# Substitutions in a nanobody directed at a barstar domain-containing protein

The target was a barstar (barnase inhibitor) domain-containing protein from Oxalobacteraceae, possibly a single domain of it.

Target sequence: MKTYQLDCSQISLEDHFWQLYLETVRPDGAEYFGRNLSAFRDAVSGGGPGWPGECRITVVNTENLQRREEQFFSGFQRIARELAEYSGVSIVFE

Starting nanobody, numbered sequentially rather than by an antibody scheme: QVQLQESGGGLVQPGGSLRLSCAASGSVSSIYFMGWYRQPPGKQREWVATINKIGYTNYADSVKGRFAISRDNAKNTVYLQMNDLKPEDTAVYYCNAGVGSEKSWGQGTQVTVSS

Structure prediction before any mutation:
């Protein structure tokens, strides 16, 4: 199973987070990925553009992102929990 | 180790309908989703629709309201019902499945919408 680490130490805005995701994971269909929570949920749950494959993603150093983009970060955490049961993508926060 | 076999393509007039089928075989219990992409003449392959293993469906904007994806779990087969077809729907349609870290692809079936 592939593993990825998203180090958010230099990430404070949502769009920068999506760029980190795309550069780290290099998912299928990256050029068509919508760079928002809805697009991410669709990609992971249903295999549209941006699907990372079966994997574990560890997200670290999120303090600035959480502070600056609170609604985005809360939404991302909720999607991670929702996907845990069926998607083959495990997202863990440290 | 998933094999996908499409069927149902053909020639149809604008406004007509077709139903595509994609039967999966092999390690089918490992499939996270199945769906359809299409490749129009001279263009890159583009996503059309997906259905995941808990039944959620999603569609590209260009086909919403006209296409419907469904699944027969007993047959490990997905269907794409295509209604109100337009010339711009002309493409080779590929079934795909998400298995492990990769997608599996079928061989494609030609859909041509022409007067």

All structures, and all verdicts on whether a substitution helped, harmed or spared binding, came from computation rather than measurement.

## CDR2 and CDR3 along the target surface

Lys53Asp underperformed the starting nanobody in silico, so the latter remained the parent. The CDR2 lysine had only grazed target Tyr86, and the variant could not be placed reliably on the target. So light a contact did not explain the result, although the charge reversal may have been unfavorable against this acidic protein.

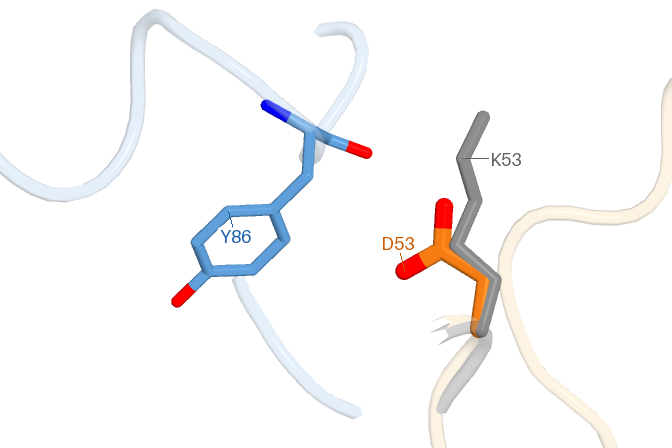
Lys53Asp, laid onto the parent's pose, near target Tyr86, with the old side chain gray, the new one orange and target residues blue. Here and below, any dashes link polar atoms that lie close in one sampled model; the text follows the consensus of the predictions, so the two can differ.

Gly100His also gave a predicted loss and was dropped. In the parent, this CDR3 glycine formed a main-chain hydrogen bond with the backbone of target Glu54, whereas the variant's binding mode was uncertain. Such a close approach of the two backbones may have left little room for a histidine ring.

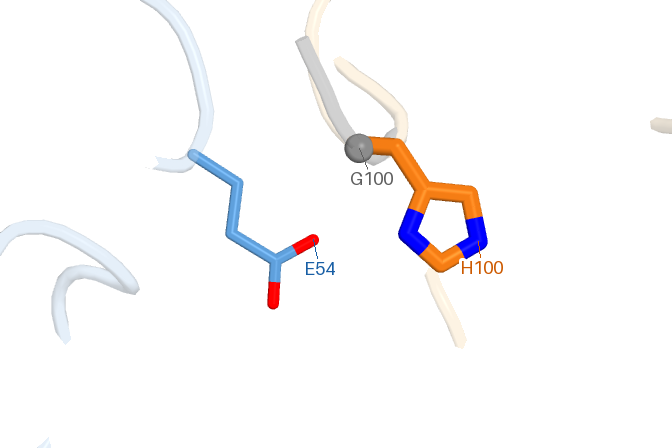
Gly100His beside target Glu54.

Asn58Tyr produced a predicted gain and became the parent. The CDR2 asparagine had hydrogen-bonded to target Asp42. Tyrosine instead lay against target Asp42, Ser45 and Gly46 and hydrogen-bonded to Ser45. The ring probably covered more of the helix surface while retaining a polar group suited to it.

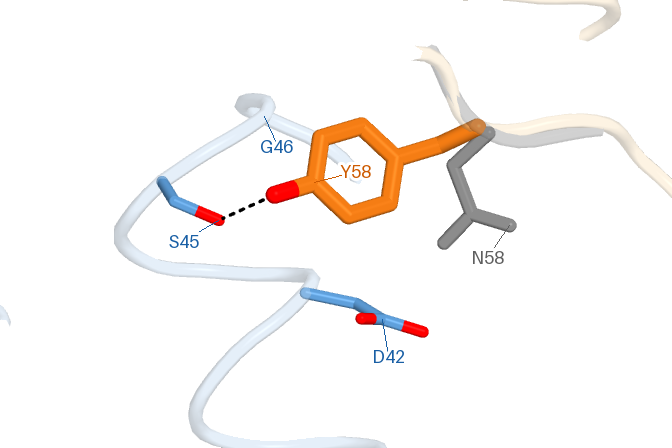
Asn58Tyr with target Asp42, Ser45 and Gly46.

Ser101Arg + Lys103Arg outperformed the parent in silico by a wide margin, and both CDR3 substitutions were carried forward. Ser101 had merely brushed target Trp51, Gly53 and Glu54. Arg101 extended along target Lys2 and Glu54, hydrogen-bonding to Tyr4 and to the backbone of Pro52 and Glu54. Arg103 kept the lysine's hydrogen bond to the target Gly47 backbone and its packing with Gly47 and Trp51. It also restored a salt bridge to target Asp28, seen in the starting model but absent from the parent.

Elsewhere, binder Gln44, Trp47 and Asn52 gained packing with target Tyr32, Asp42 and Tyr86, respectively. Binder Asn52 and Tyr58 lost their hydrogen bonds to target Ser45, and Tyr58 left Asp42. Arginine's reach and multiple hydrogen-bond donors plausibly suited the acidic groups and exposed backbone, but the gain could not be divided between the substitutions.

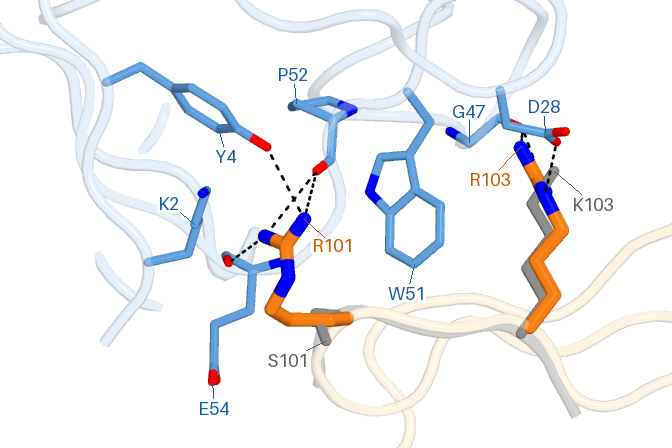
Ser101Arg + Lys103Arg with target Lys2, Tyr4, Asp28, Gly47, Trp51, Pro52 and Glu54.

## Around target Gly46 and Trp51

Thr50Ala led to a predicted gain and was retained. The CDR2 threonine had rested against target Gly46 and hydrogen-bonded to its backbone. Alanine kept only the packing, while framework Trp47 of the binder acquired a hydrogen bond to that backbone and binder Tyr58 lost contact with Gly46. The smaller side chain may have let the target's glycine-rich segment settle closer to the tryptophan.

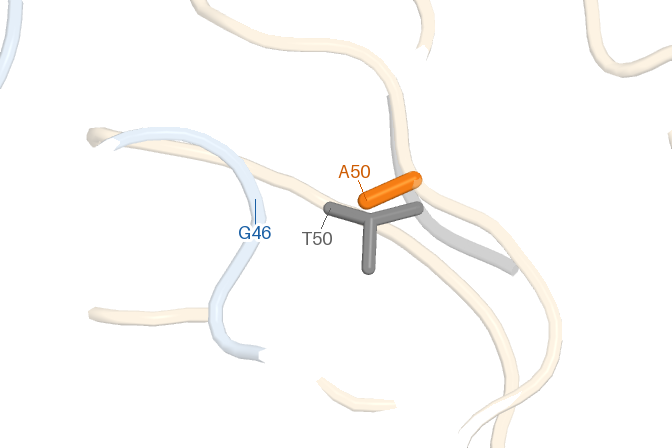
Thr50Ala next to target Gly46.

Tyr59Phe + Gly98Arg caused a large predicted loss and was rejected. Binder Tyr59 in CDR2 and Gly98 in CDR3 had been in marginal contact with target Asp42 and Trp51, respectively. No dependable complex emerged for the variant. Crowding by arginine near Trp51 was conceivable, but its effect was not separated from removal of the tyrosine hydroxyl.

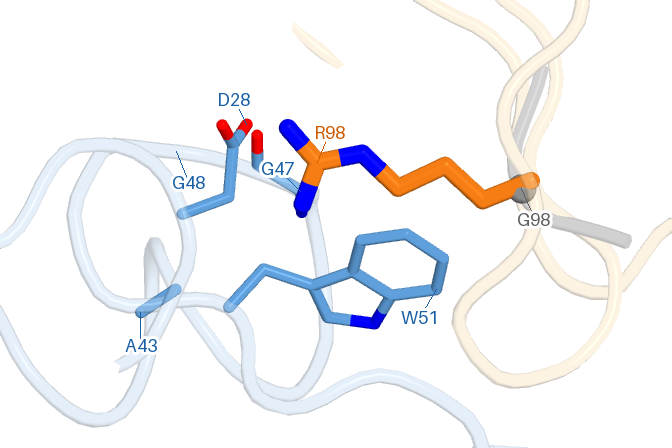
Gly98Arg, laid onto the parent's pose, among target Asp28, Ala43, Gly47, Gly48 and Trp51.

## CDR1 and its contacts

Tyr32Lys underperformed in silico, leaving the parent unchanged. The binder's tyrosine had hydrogen-bonded to target Glu54 and lain across Glu54, Ser87 and Gly88. Lysine only skimmed these residues and Tyr86, forming no salt bridge despite the nearby glutamate. A flexible, charged chain was apparently a poor replacement for the flat ring and its hydroxyl.

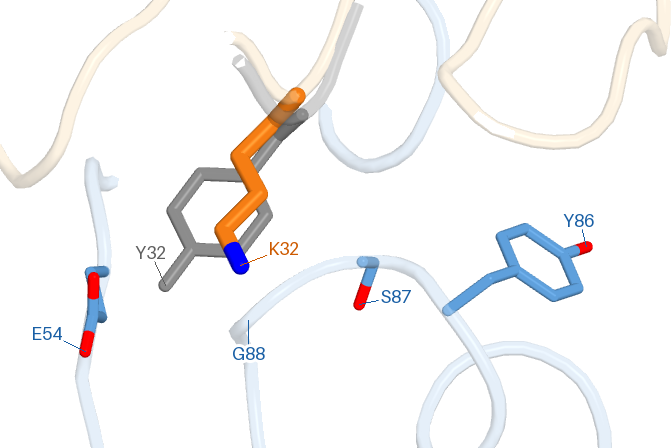
Tyr32Lys near target Glu54, Tyr86, Ser87 and Gly88.

For Tyr32Phe + Phe33Tyr, the result was a predicted loss, and neither substitution was kept. Binder Phe32 preserved the ring contacts but could not hydrogen-bond to target Glu54. Binder Tyr33 covered target Gly46, Gly47 and Trp51 as phenylalanine had, with no new bond from its hydroxyl. Binder Arg103 exchanged packing against target Gly47 for a hydrogen bond to the Gly48 backbone. Either the missing hydroxyl or the added one could have been responsible.

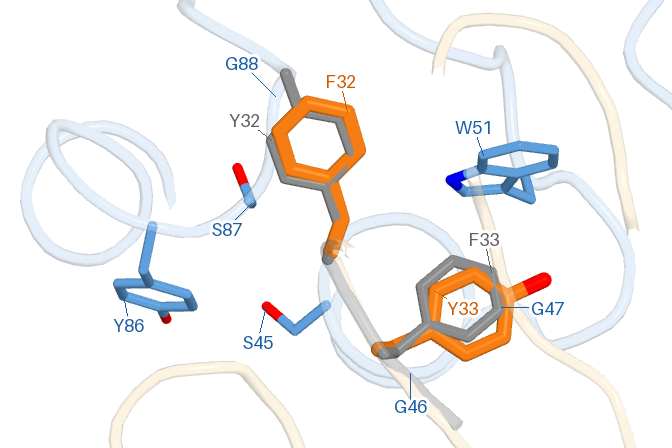
Tyr32Phe + Phe33Tyr with target Ser45, Gly46, Gly47, Trp51, Tyr86, Ser87 and Gly88.

## CDR3 and the neighboring loops

Arg103Ile fell below the parent in silico and was discarded. Isoleucine still met target Trp51, but the salt bridge to Asp28 disappeared, along with the hydrogen bond and packing at Gly47. Hydrophobic contact with the tryptophan thus seemed to be only part of what arginine supplied.

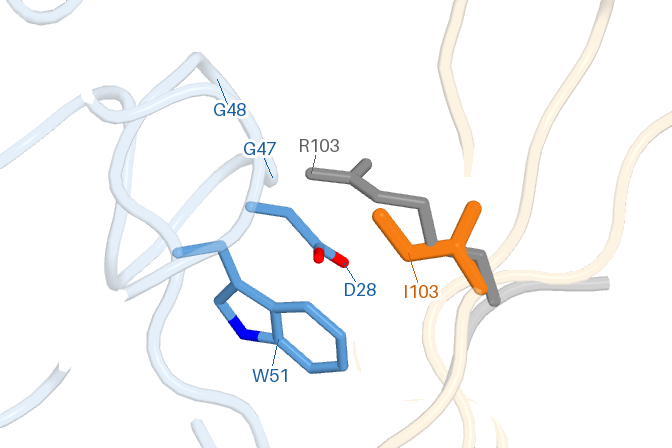
Arg103Ile with target Asp28, Gly47, Gly48 and Trp51.

A large predicted loss followed Lys53Phe + Glu102Ala, and the parent stood. Binder Lys53 had by this stage rested against target Tyr86, whereas phenylalanine made only glancing contact with Glu85 and Tyr86. Binder position 102 stayed at the fringe of target Trp51 with either residue. Poorer packing and the missing positive charge at 53 may have contributed, but neither substitution was tested alone.

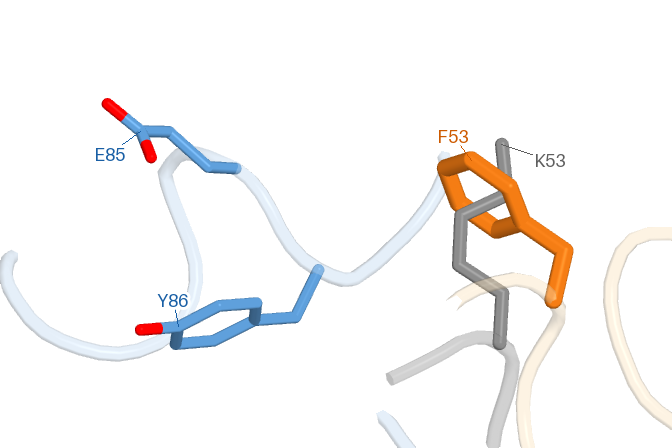
Lys53Phe near target Glu85 and Tyr86.

Glu102Val was neutral in silico and was not adopted. Like glutamate, valine scarcely reached target Trp51, suggesting that the negative charge at this CDR3 position mattered little.

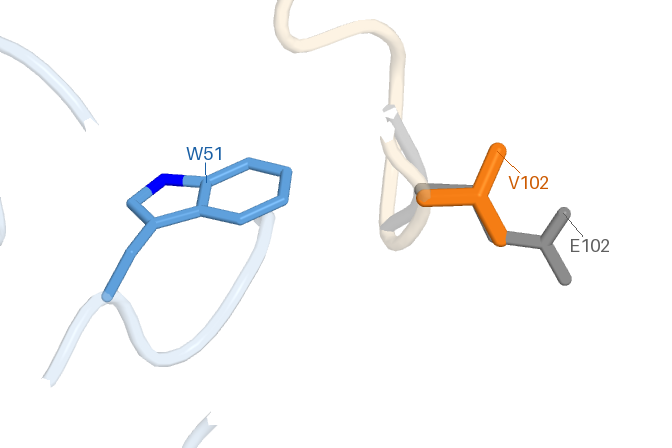
Glu102Val beside target Trp51.

Glu102Tyr likewise left predicted binding essentially unchanged, so glutamate was retained. Even the larger ring made only faint contact with target Trp51, consistent with a side chain lying largely outside the interface.

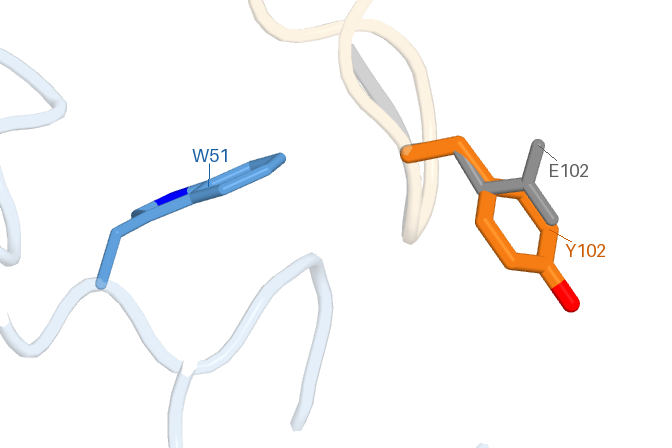
Glu102Tyr beside target Trp51.

Phe33Tyr + Arg101Leu underperformed severely in silico and was set aside. Binder Tyr33 kept target Gly46 but lost Gly47 and Trp51, and binder Arg103 no longer lay against Gly47. Leu101, whose side chain cannot hydrogen-bond, gave up all of arginine's partners and met target Glu82 and Leu83 instead, implying a repositioned nanobody. Losing the polar network at 101 was a plausible cause, although Phe33Tyr had also been part of an earlier unfavorable pair.

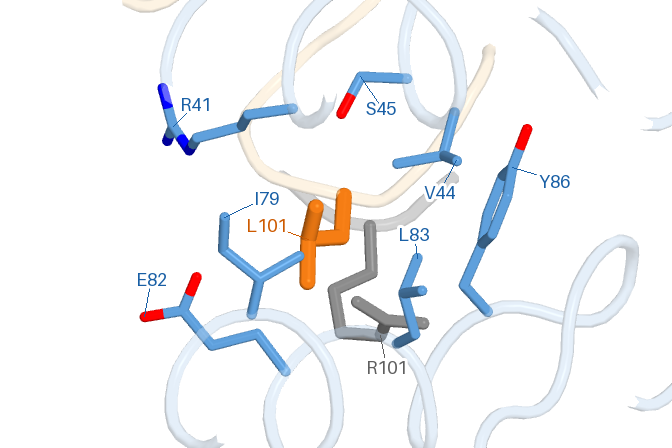
Arg101Leu, with the parent laid onto the variant's pose, near target Arg41, Val44, Ser45, Ile79, Glu82, Leu83 and Tyr86.

## The target's glycine-rich segment and its flanks

Phe33Thr + Ala50Ser resulted in a large predicted loss and was not pursued. In the parent, both binder residues contacted target Gly46, with Phe33 also covering Gly47 and Trp51. The variant had no well-defined position on the target. Two small polar side chains probably could not replace this nonpolar surface, though their separate effects remained unknown.

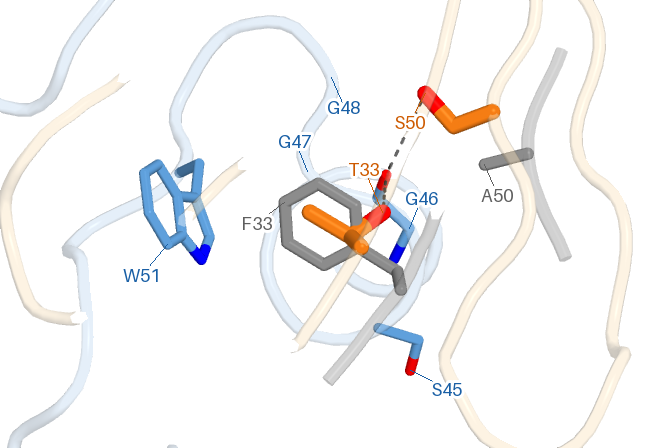
Phe33Thr + Ala50Ser with target Ser45, Gly46, Gly47, Gly48 and Trp51.

With Arg103Glu, the predicted loss was large, and arginine was kept. Glutamate held no consistent contact with the target. Binder Trp47 also lost its hydrogen bond to target Gly46, and binder Asn52 and Lys53 parted from target Tyr86. Repulsion from target Asp28 would explain why an acidic residue cost more than the uncharged isoleucine had.

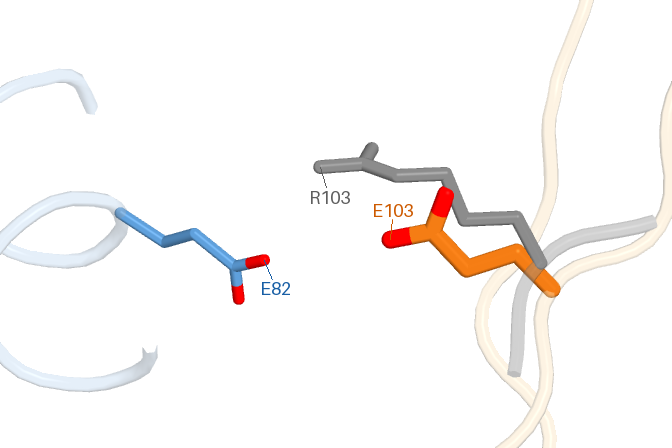
Arg103Glu, with the parent laid onto the variant's pose, shown with target Glu82.

Ala50Asn markedly underperformed the parent in silico and was rejected. Asparagine stayed against target Gly46 and added hydrogen bonds to the backbone of Gly46 and Gly47. Binder Tyr58 regained contact with Gly46, and binder Arg103 bonded to the Gly48 backbone. However, binder Trp47 lost its bond to target Gly46, while binder Gln44 and Arg103 lost packing with target Tyr32 and Gly47, respectively. As with threonine, a larger polar residue at 50 appeared to bond at its neighbors' expense.

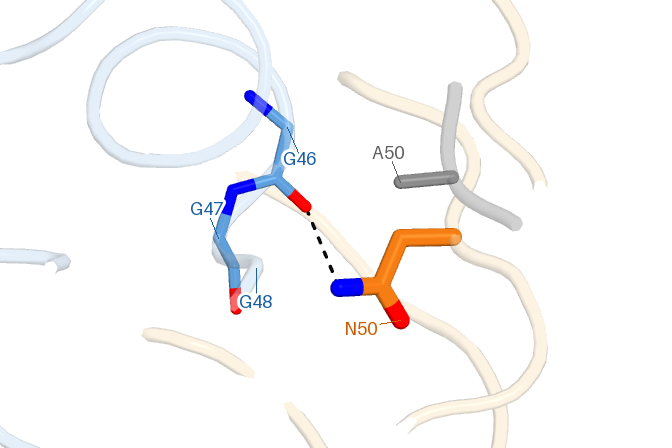
Ala50Asn with target Gly46, Gly47 and Gly48.

Gly98Leu brought a large predicted loss and was not carried forward. The binder's glycine had sat just within reach of target Trp51, and the variant could not be modelled convincingly in complex. Together with the earlier pair containing Gly98Arg, this suggested either little space at 98 or a CDR3 conformation dependent on glycine.

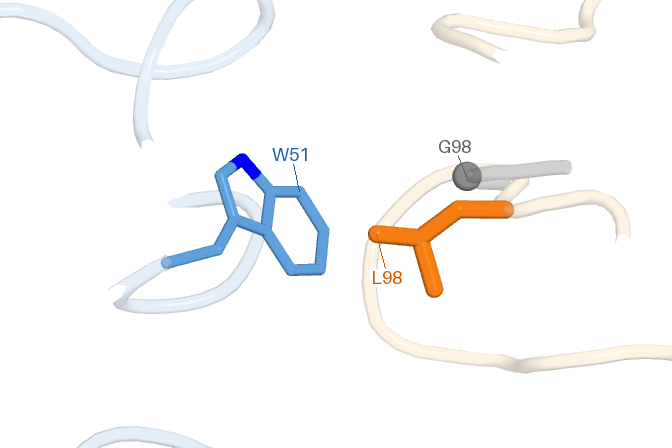
Gly98Leu beside target Trp51.

Tyr32Glu + Asn52Asp fared far worse than the parent in silico and was discarded. Binder Tyr32 had engaged target Glu54, Ser87 and Gly88, and binder Asn52 had adjoined Tyr86. Neither replacement maintained contact with the target, the nanobody shifted, and binder Trp47 lost its hydrogen bond to target Gly46. Loss of the ring and added negative charge near target Glu54 were both possible causes.

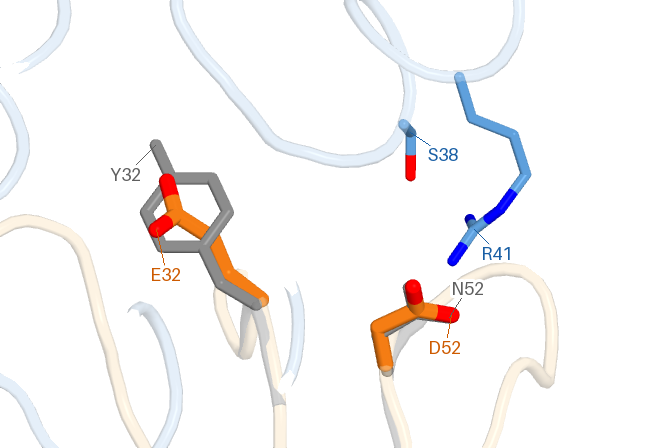
Tyr32Glu + Asn52Asp, with the parent laid onto the variant's pose, shown with target Ser38 and Arg41.

## The interface as a whole

The best design carried Thr50Ala + Asn58Tyr + Ser101Arg + Lys103Arg. It far outperformed the starting nanobody in silico, and its interface was modelled with confidence.

Final sequence: QVQLQESGGGLVQPGGSLRLSCAASGSVSSIYFMGWYRQPPGKQREWVAAINKIGYTYYADSVKGRFAISRDNAKNTVYLQMNDLKPEDTAVYYCNAGVGRERSWGQGTQVTVSS

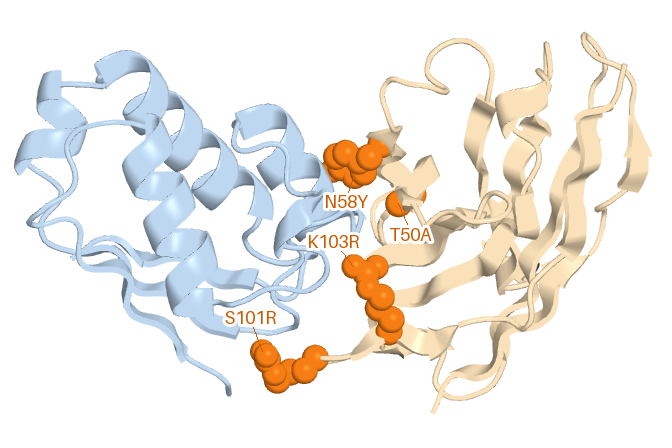
The final complex, with the target pale blue, the nanobody pale orange and side chains that differ from the start as orange spheres.

The predictions favored long, positively charged hydrogen-bond donors in CDR3, with binder Arg101 reaching target Tyr4, Pro52 and Glu54, and binder Arg103 engaging target Asp28, Gly47 and Trp51. They also favored aromatic rings: binder Tyr32 against target Glu54, Ser87 and Gly88, binder Phe33 over target Gly46, Gly47 and Trp51, and binder Tyr58 along target Arg41 and Ser45. A small, nonpolar alanine was preferred at binder position 50, beside the hydrogen bond from Trp47 to target Gly46.

Binder Asn52, Lys53 and Ile54 covered target Tyr86. The untested framework residues Tyr37 and Gln44 hydrogen-bonded to target Gly47 and Tyr32, respectively. Binder position 102 tolerated valine or tyrosine without benefit.

The predictions argued against bulk in place of binder Gly98 or Gly100, larger polar residues at 50, and removal of the CDR1 rings or CDR3 arginines. They also disfavored acidic residues at 53 and 103, and at 32 and 52 in combination.